# Mutations in a minibinder against a thioredoxin-like protein

The target is a thioredoxin-like fold domain-containing protein from Gammaproteobacteria.

Target sequence: MKITLVKKIKLDGSHCKKCEEVQQKLEATGQIDLIDEVLIADERDPSSQGMEIASLFNVDRAPFFLVERDGEAPEIHTVYFKFVKEVLNQKTREEDESKEILNDNPDLDFL

Starting binder sequence: SRLEVKRKLVIYAYYFFKYFFHFLFYGSMAALAEAISLAAKMEEAIKKLTPSDRKRFERSFNRLSKKMRKKYEALQ

Structure prediction before any mutation:
């Protein structure tokens, strides 16, 4: 199993805020040691590896995880807490997962 | 608890649309199976909502459905 984290640099040269938050969570938990590769989707450079991957999989947000398993189709995860639960097999809270989903999708403002 | 039911519904609804539109646009029967499982979970959870919360959920569910349909149509 190979795990790639893709982080975005915006057109103005700044880092994506959620990318920094997820990076900090990965470091604080030691989960960063389980990430095999970190690639950059630089919006100023459409040929950057992260932009090519985002285009190939039609991913419209960052950060995301690309999970590759032998003999299986690649998986894209844009929800950090779901990735931790299902790919890293670590305990998570539904409160944290639902909050992340709501922040990413305000149309579900049901809470 | 009531809040826990609402959190589950947010999670179920999001992944339901992800899998459902993946099936509609790419024909994945595995995605359809996941969407059906999530629909069953949503139906069970909706029964635990007050009528007011049910209406709020339905409005949010319909907004996300329209947004995701437009997103997938734009990819065609």
């Amino acid at each position: 199993m190979k795990i790639t984290l893709v982080k975005k640099i915006k057109l103005d040269g700044s880092h994506c805020k959620k990318c920094e938050e997820v990076q900090q969570k990965l470091e604080a938990t030691g989960q960063i040691d389980l990430i095999d590769e970190v690639l950059i989707a630089d919006e100023r450079d459409p040929s950057s590896q992260g932009m090519e991957i985002a285009s190939l999989f039609n991913v419209d947000r960052a950060p995301f995880f690309l999970v590759e398993r032998d003999g299986e189709a690649p998986e894209i995860h844009t929800v950090y807490f779901k990735f931790v639960k299902e790919v890293l097999n670590q305990k998570t809270r539904e409160e944290d997962e639902s909050k992340e989903i709501l922040n990413d999708n305000p149309d579900l403002d049901f809470l | 608890s009531r809040l826990e039911v609402k959190r589950k519904l947010v999670i179920y609804a999001y992944y339901f649309f992800k899998y459902f539109f993946h099936f509609l646009f790419y024909g994945s029967m595995a995605a359809l199976a996941e969407a059906i499982s999530l629909a069953a979970k949503m139906e069970e959870a909706i029964k635990k909502l007050t009528p007011s919360d049910r209406k709020r959920f339905e409005r949010s569910f319909n907004r996300l459905s329209k947004k995701m349909r437009k997103k997938y149509e734009a990819l065609q």

All structures and binding effects here are predicted by computation, and none is measured.

## 1. R56V

Arg56, in the binder's third helix, rests against target Phe110 and hydrogen-bonds to its backbone. Valine here is predicted to diminish binding sharply, and the candidate cannot be placed reliably on the target. Its short side chain donates no hydrogen bond, which probably frees the target's C-terminal tail. The starting sequence remains the template.

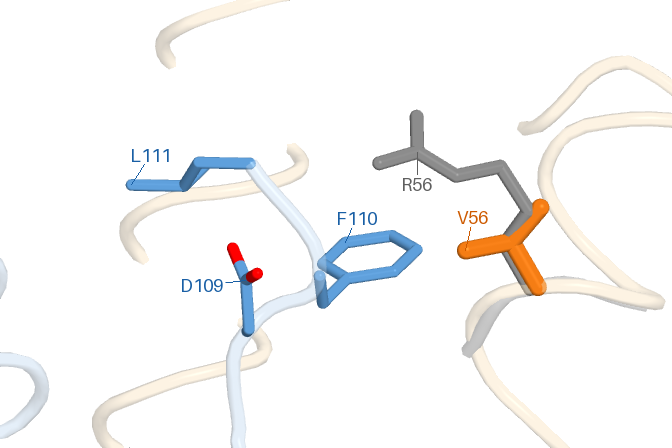
R56V overlaid on the template's pose, with the old side chain in gray, the new one in orange and target Asp109, Phe110 and Leu111 in blue. Throughout, dashed lines are the polar contacts of just the one model drawn; the text goes by what most predictions agree on, which may be fewer bonds.

## 2. L9W

Binder Leu9 meets the same target Phe110 from helix 1. With tryptophan, computed binding goes down steeply, and no dependable complex emerges. Both side chains are hydrophobic, so the likely problem is fit: an indole may crowd the space that the target's ring needs. Leu9 stays.

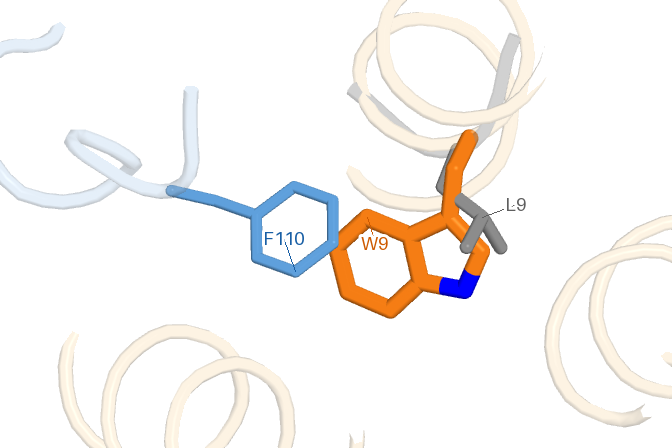
L9W superimposed on the template's pose, beside target Phe110.

## 3. Y26H/R63K

Binder Tyr26, in helix 1, only grazes target Asn58, while Arg63 in helix 3 hydrogen-bonds to the backbone of target Asp107. This candidate is a far poorer predicted binder and is dropped. Its placement is too uncertain to give contacts. Lysine may reproduce the backbone bond poorly, but either mutation could be responsible.

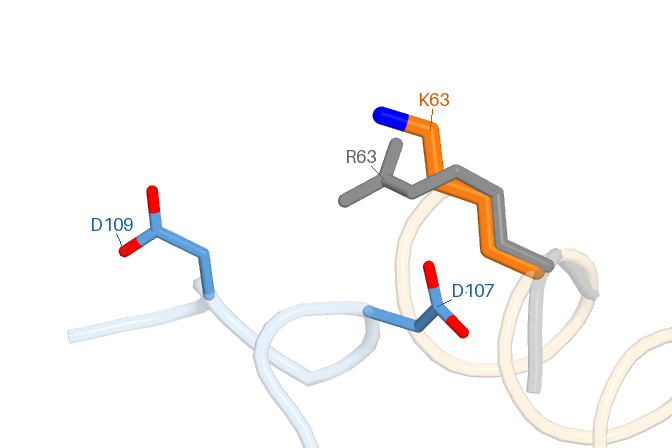
R63K laid onto the template's pose, with target Asp107 and Asp109.

## 4. K8R

Lys8 in binder helix 1 lies against target Glu94 and forms a salt bridge with it. Arginine is computed to be strongly unfavorable, leaving no trustworthy binding geometry. Since the positive charge is preserved, the original contacts do not explain the loss. The template keeps lysine.

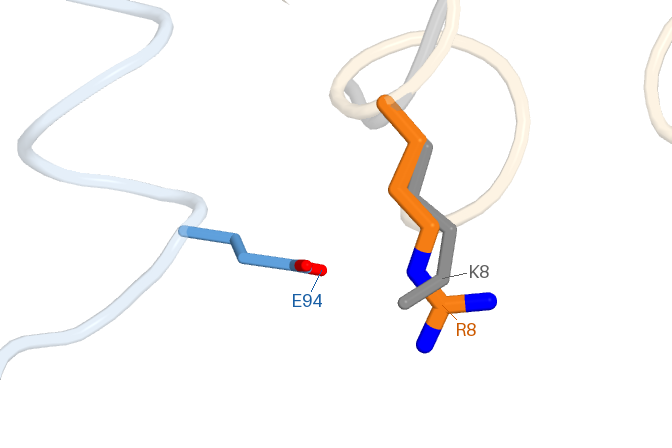
K8R overlaid on the template's pose, next to target Glu94.

## 5. R63N

Binder Arg63, which bonds to the backbone of target Asp107, now changes alone. The candidate is predicted to bind much more weakly and is set aside. It finds no well-defined position on the target. Asparagine may be too short to reach the tail, and it is also less suited to a helix than arginine.

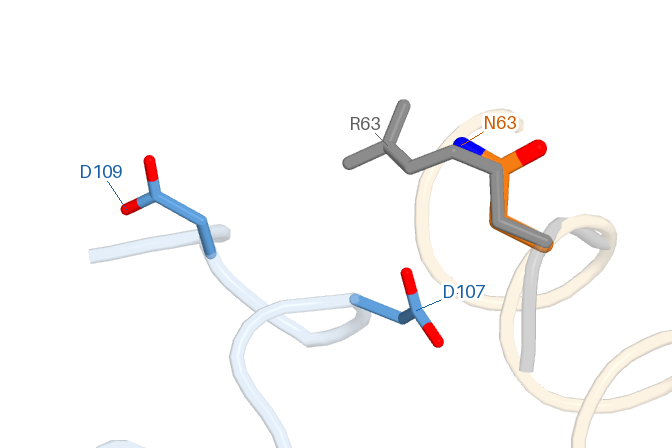
R63N placed on the template's pose, near target Asp107 and Asp109.

## 6. F57W

Phe57 in binder helix 3 makes an aromatic contact with target Phe110. Computed binding goes far down with tryptophan, and the arrangement of the complex becomes uncertain. As at binder position 9, the space around the target's ring may not admit a larger neighbor. Phe57 is retained.

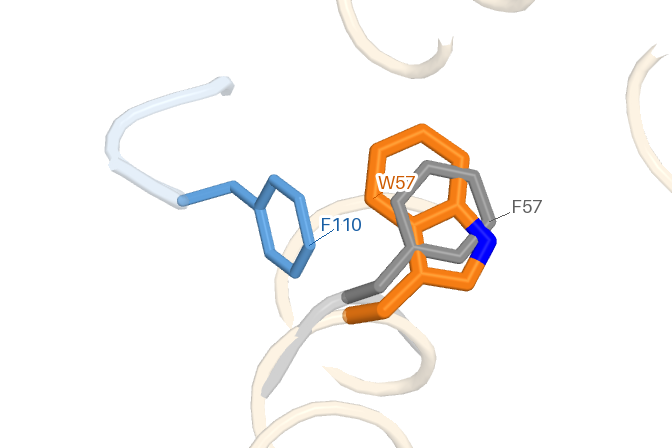
F57W superimposed on the template's pose, with target Phe110.

## 7. K67R

Binder Lys67, in helix 3, forms a salt bridge with target Asp107 and sits near the like charge of target Arg61. Arginine is predicted to boost binding, and this candidate becomes the template. Both charge interactions persist, while Arg67 adds a hydrogen bond to target Asn105 and close contact with Asp107. This fuller engagement of the tail plausibly accounts for the gain.

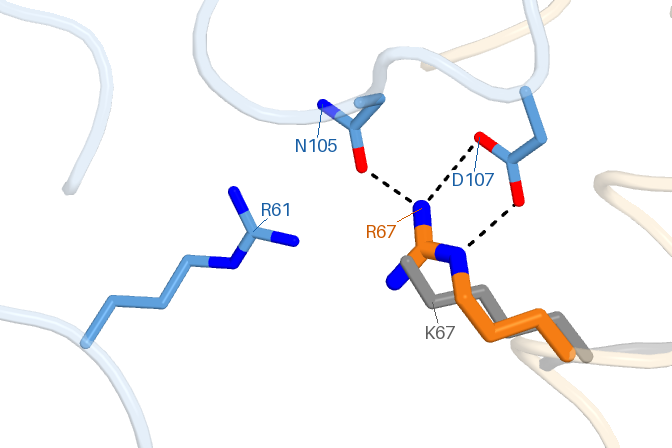
K67R among target Arg61, Asn105 and Asp107.

## 8. S60L/R67K

In binder helix 3, Ser60 touches target Leu108, and Arg67 engages target Asn105 and Asp107. Computed binding is essentially unchanged, so the template stands.

Leu60 reaches target Leu108 and Phe110, and Lys67 keeps both the salt bridge and the hydrogen bond. Elsewhere, binder Arg56 gains a salt bridge to target Asp109, while binder Lys71 loses its own to target Asp60, among other shifts. Gains and losses may cancel, but the two mutations cannot be judged separately.

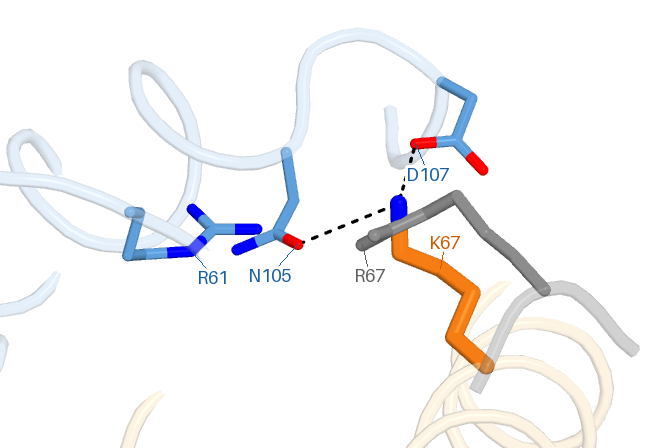
R67K with target Arg61, Asn105 and Asp107.

## 9. F57R

Binder Phe57, an aromatic partner of target Phe110, becomes arginine. The result is a much poorer predicted binder with no credible bound arrangement, and it is discarded. A charge is probably costly in this nonpolar cluster. Together with F57W, this suggests that both shape and hydrophobicity matter here.

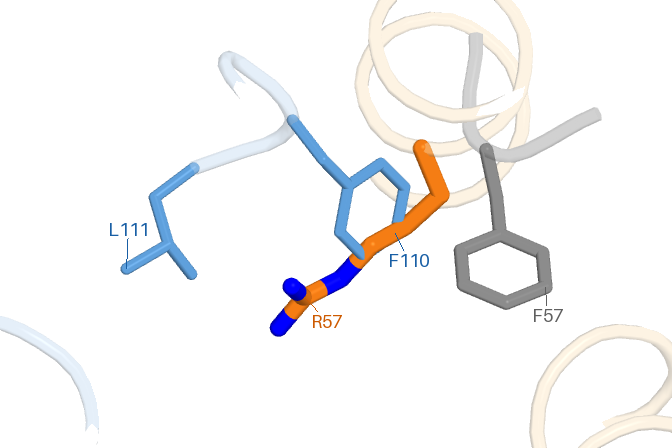
R57 of F57R laid onto the template's pose, near target Phe110 and Leu111.

## 10. L64F

Leu64 in binder helix 3 contacts target Leu108. Phenylalanine is computed to be favorable and joins Arg67 in the template. The ring keeps that contact and extends to target Asn105 and Asp107. Binder Tyr14 also reaches target Leu108, and binder Arg56 gains a bond to the backbone of target Leu111. The broader side chain appears to give the tail a better surface to lie on.

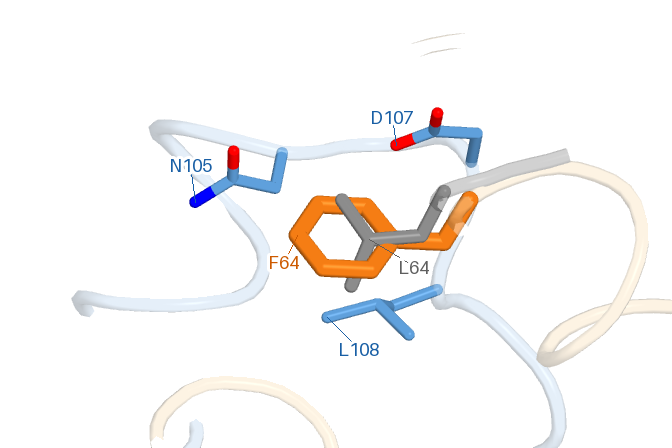
L64F against target Asn105, Asp107 and Leu108.

## 11. K18H

Binder Lys18, in helix 1, has no persistent contact with the target. Histidine leaves predicted binding about level and is not adopted. It likewise finds no steady partner, which probably explains the indifference. A hydrogen bond appears between binder Tyr15 and target Glu97 without evident benefit.

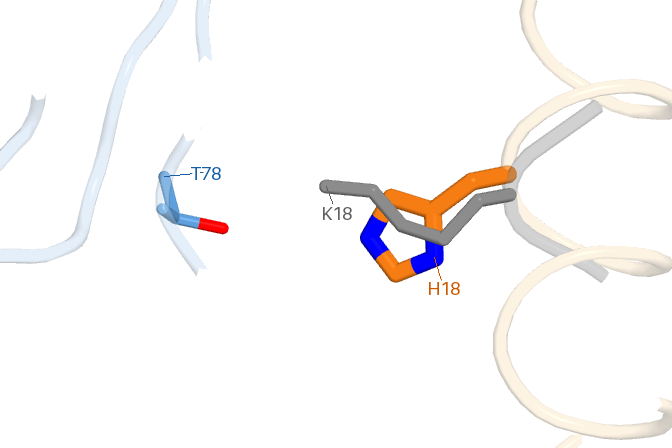
K18H shown with target Thr78.

## 12. L75I

Leu75, near the end of binder helix 3, leans on target Asn58. The candidate is predicted to bind about as tightly as the template, which keeps leucine. Isoleucine preserves the contact, although binder Tyr14 loses touch with target Leu108. This edge of the interface seems to accept either branching pattern.

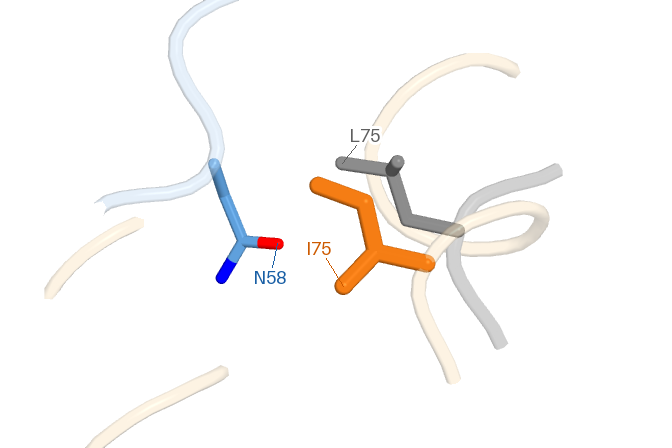
L75I beside target Asn58.

## 13. R63Y

In the current template, binder Arg63 both lies against target Asp107 and bonds to its backbone. Tyrosine is computed to be roughly neutral and is not carried forward. It only brushes Asp107, and binder Val10 loses contact with target Leu111.

The backbone bond therefore looks dispensable here. Tyrosine may supply bulk that asparagine lacks, or binder Arg67 and Phe64 may now hold the tail well enough without it.

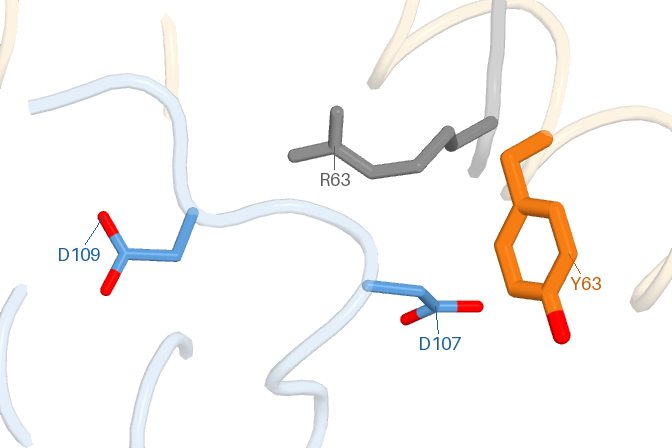
R63Y near target Asp107 and Asp109.

## 14. L9Q/Y14I

Both mutations lie in binder helix 1, where Leu9 contacts target Phe110 and Tyr14 spans target Val79, Ile101, Asn105 and Leu108. The pair is predicted to diminish binding greatly, with no reliable docking, and is rejected. Glutamine puts a polar amide beside a nonpolar ring, and isoleucine lacks tyrosine's reach. Either or both could cause the loss.

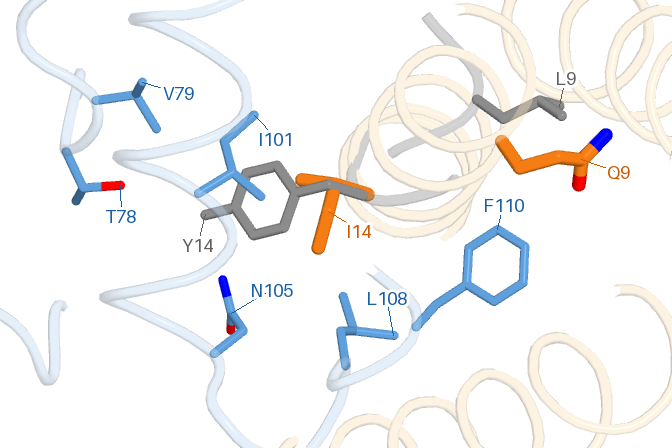
L9Q/Y14I with target Thr78, Val79, Ile101, Asn105, Leu108 and Phe110.

## 15. R7E/K18E

In binder helix 1, Arg7 touches target Ser98 and forms a salt bridge with target Glu95, while binder Lys18 has no regular partner. Computed binding holds about steady, and the template is unchanged.

Glu7 still touches both target residues despite facing a like charge, and Glu18 remains free. Binder Tyr15 gains contacts with target Glu97 and Ile101. The salt bridge appears to be inessential, though these additions could mask a cost.

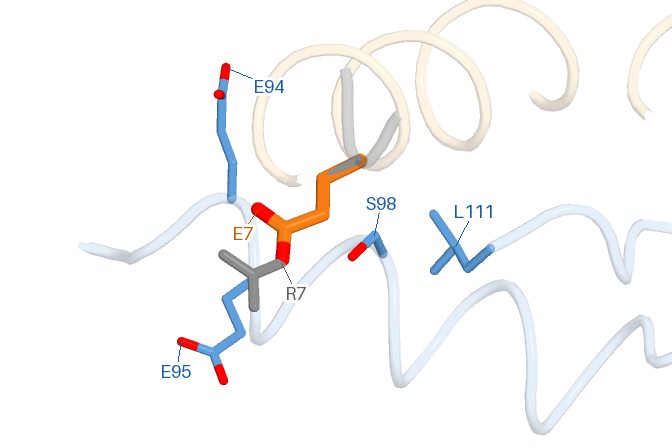
R7E with target Glu94, Glu95, Ser98 and Leu111.

## 16. L9S

Binder Leu9, next to target Phe110, changes alone to serine. This candidate is predicted to bind far more weakly, so leucine stays. Ser9 scarcely reaches the ring, which binder Asp53 now touches. Binder Val10 loses target Ser98 and Ile101, and binder Arg56 loses its bond to target Leu111. Removing hydrophobic support seems to loosen the surrounding interface too.

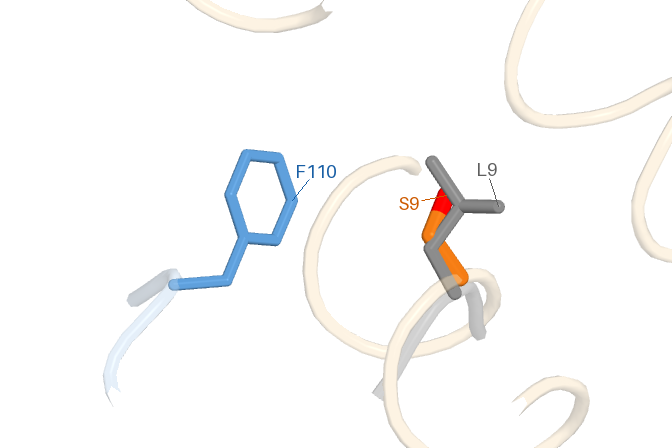
L9S next to target Phe110.

## 17. F64N

Binder Phe64 lies across target Asn105, Asp107 and Leu108. With asparagine, computed binding goes down, and the template keeps the ring. Asn64 still meets Leu108 and bonds to the backbone of Asp107, but binder Ser60 loses target Leu108 and Asp109, and binder Val10 loses target Leu111. The new hydrogen bond apparently cannot replace the aromatic surface.

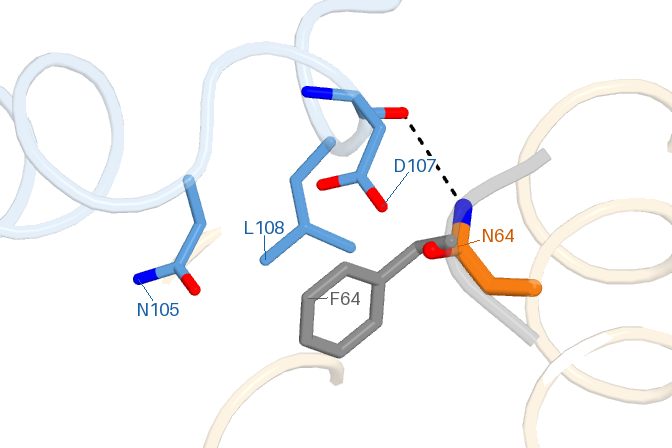
F64N with target Asn105, Asp107 and Leu108.

## 18. R7Y/F17V

Binder Arg7 pairs with target Glu95 and touches target Ser98, while Phe17, also in binder helix 1, makes no lasting target contact. This candidate is a better predicted binder and becomes the template.

Tyr7 keeps both neighbors, trades the salt bridge for a hydrogen bond to Glu95, and also reaches target Glu94 and Leu111. Val17 has no steady partner, and binder Tyr14 loses target Leu108. A ring linking the target's helix to its tail is a plausible source of the gain, but neither mutation is tested alone.

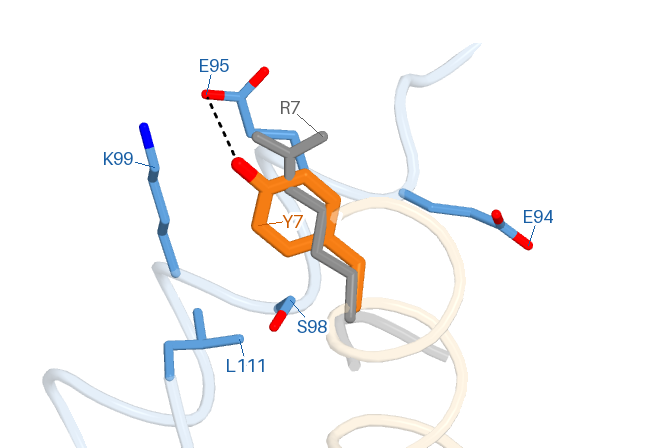
R7Y among target Glu94, Glu95, Ser98, Lys99 and Leu111.

## The final design

Candidate 18 is the best overall. It carries R7Y/F17V/L64F/K67R and is predicted to bind much more tightly than the starting sequence.

Final binder sequence: SRLEVKYKLVIYAYYFVKYFFHFLFYGSMAALAEAISLAAKMEEAIKKLTPSDRKRFERSFNRFSKRMRKKYEALQ

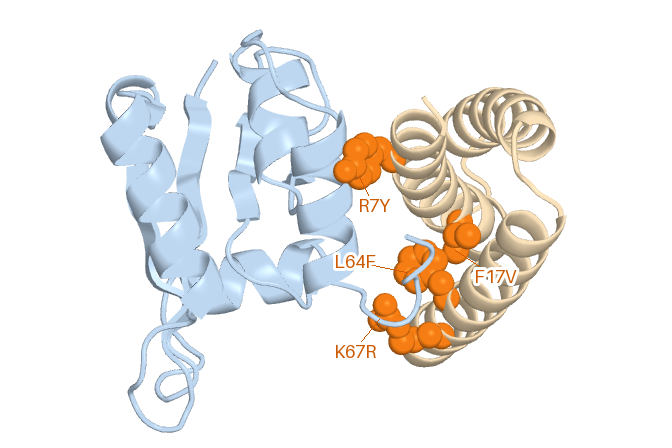
The whole final complex, with the target in pale blue, the binder in pale orange and side chains that differ from the start as orange spheres.

## What this target wants from a binder

The predictions favor a binder that holds the target's tail, from Asn105 to Leu111, with helices 1 and 3. Target Phe110 appears central. Around it, the binder does best with a medium aliphatic side chain at Leu9, a phenyl ring at Phe57 and a long hydrogen-bond donor at Arg56. Earlier along the tail, aromatic Phe64 is favored over leucine or asparagine. Binder Arg67 suits target Asn105 and Asp107, although lysine does about as well when accompanied by Leu60.

Binder helix 1 also follows the target's helix from Glu94 to Leu102, using Lys8 for a salt bridge and Val10, Ile11 and Tyr14 for close packing. Tyrosine at binder position 7 is favored in combination with Val17. Positions 18 and 75 tolerate the substitutions tried.

The predictions argue against tryptophan at binder position 9 or 57, and against small, polar or charged replacements for these two hydrophobic residues. They also disfavor valine at 56 and, at least in the starting template, asparagine at 63 and even the conservative arginine at 8.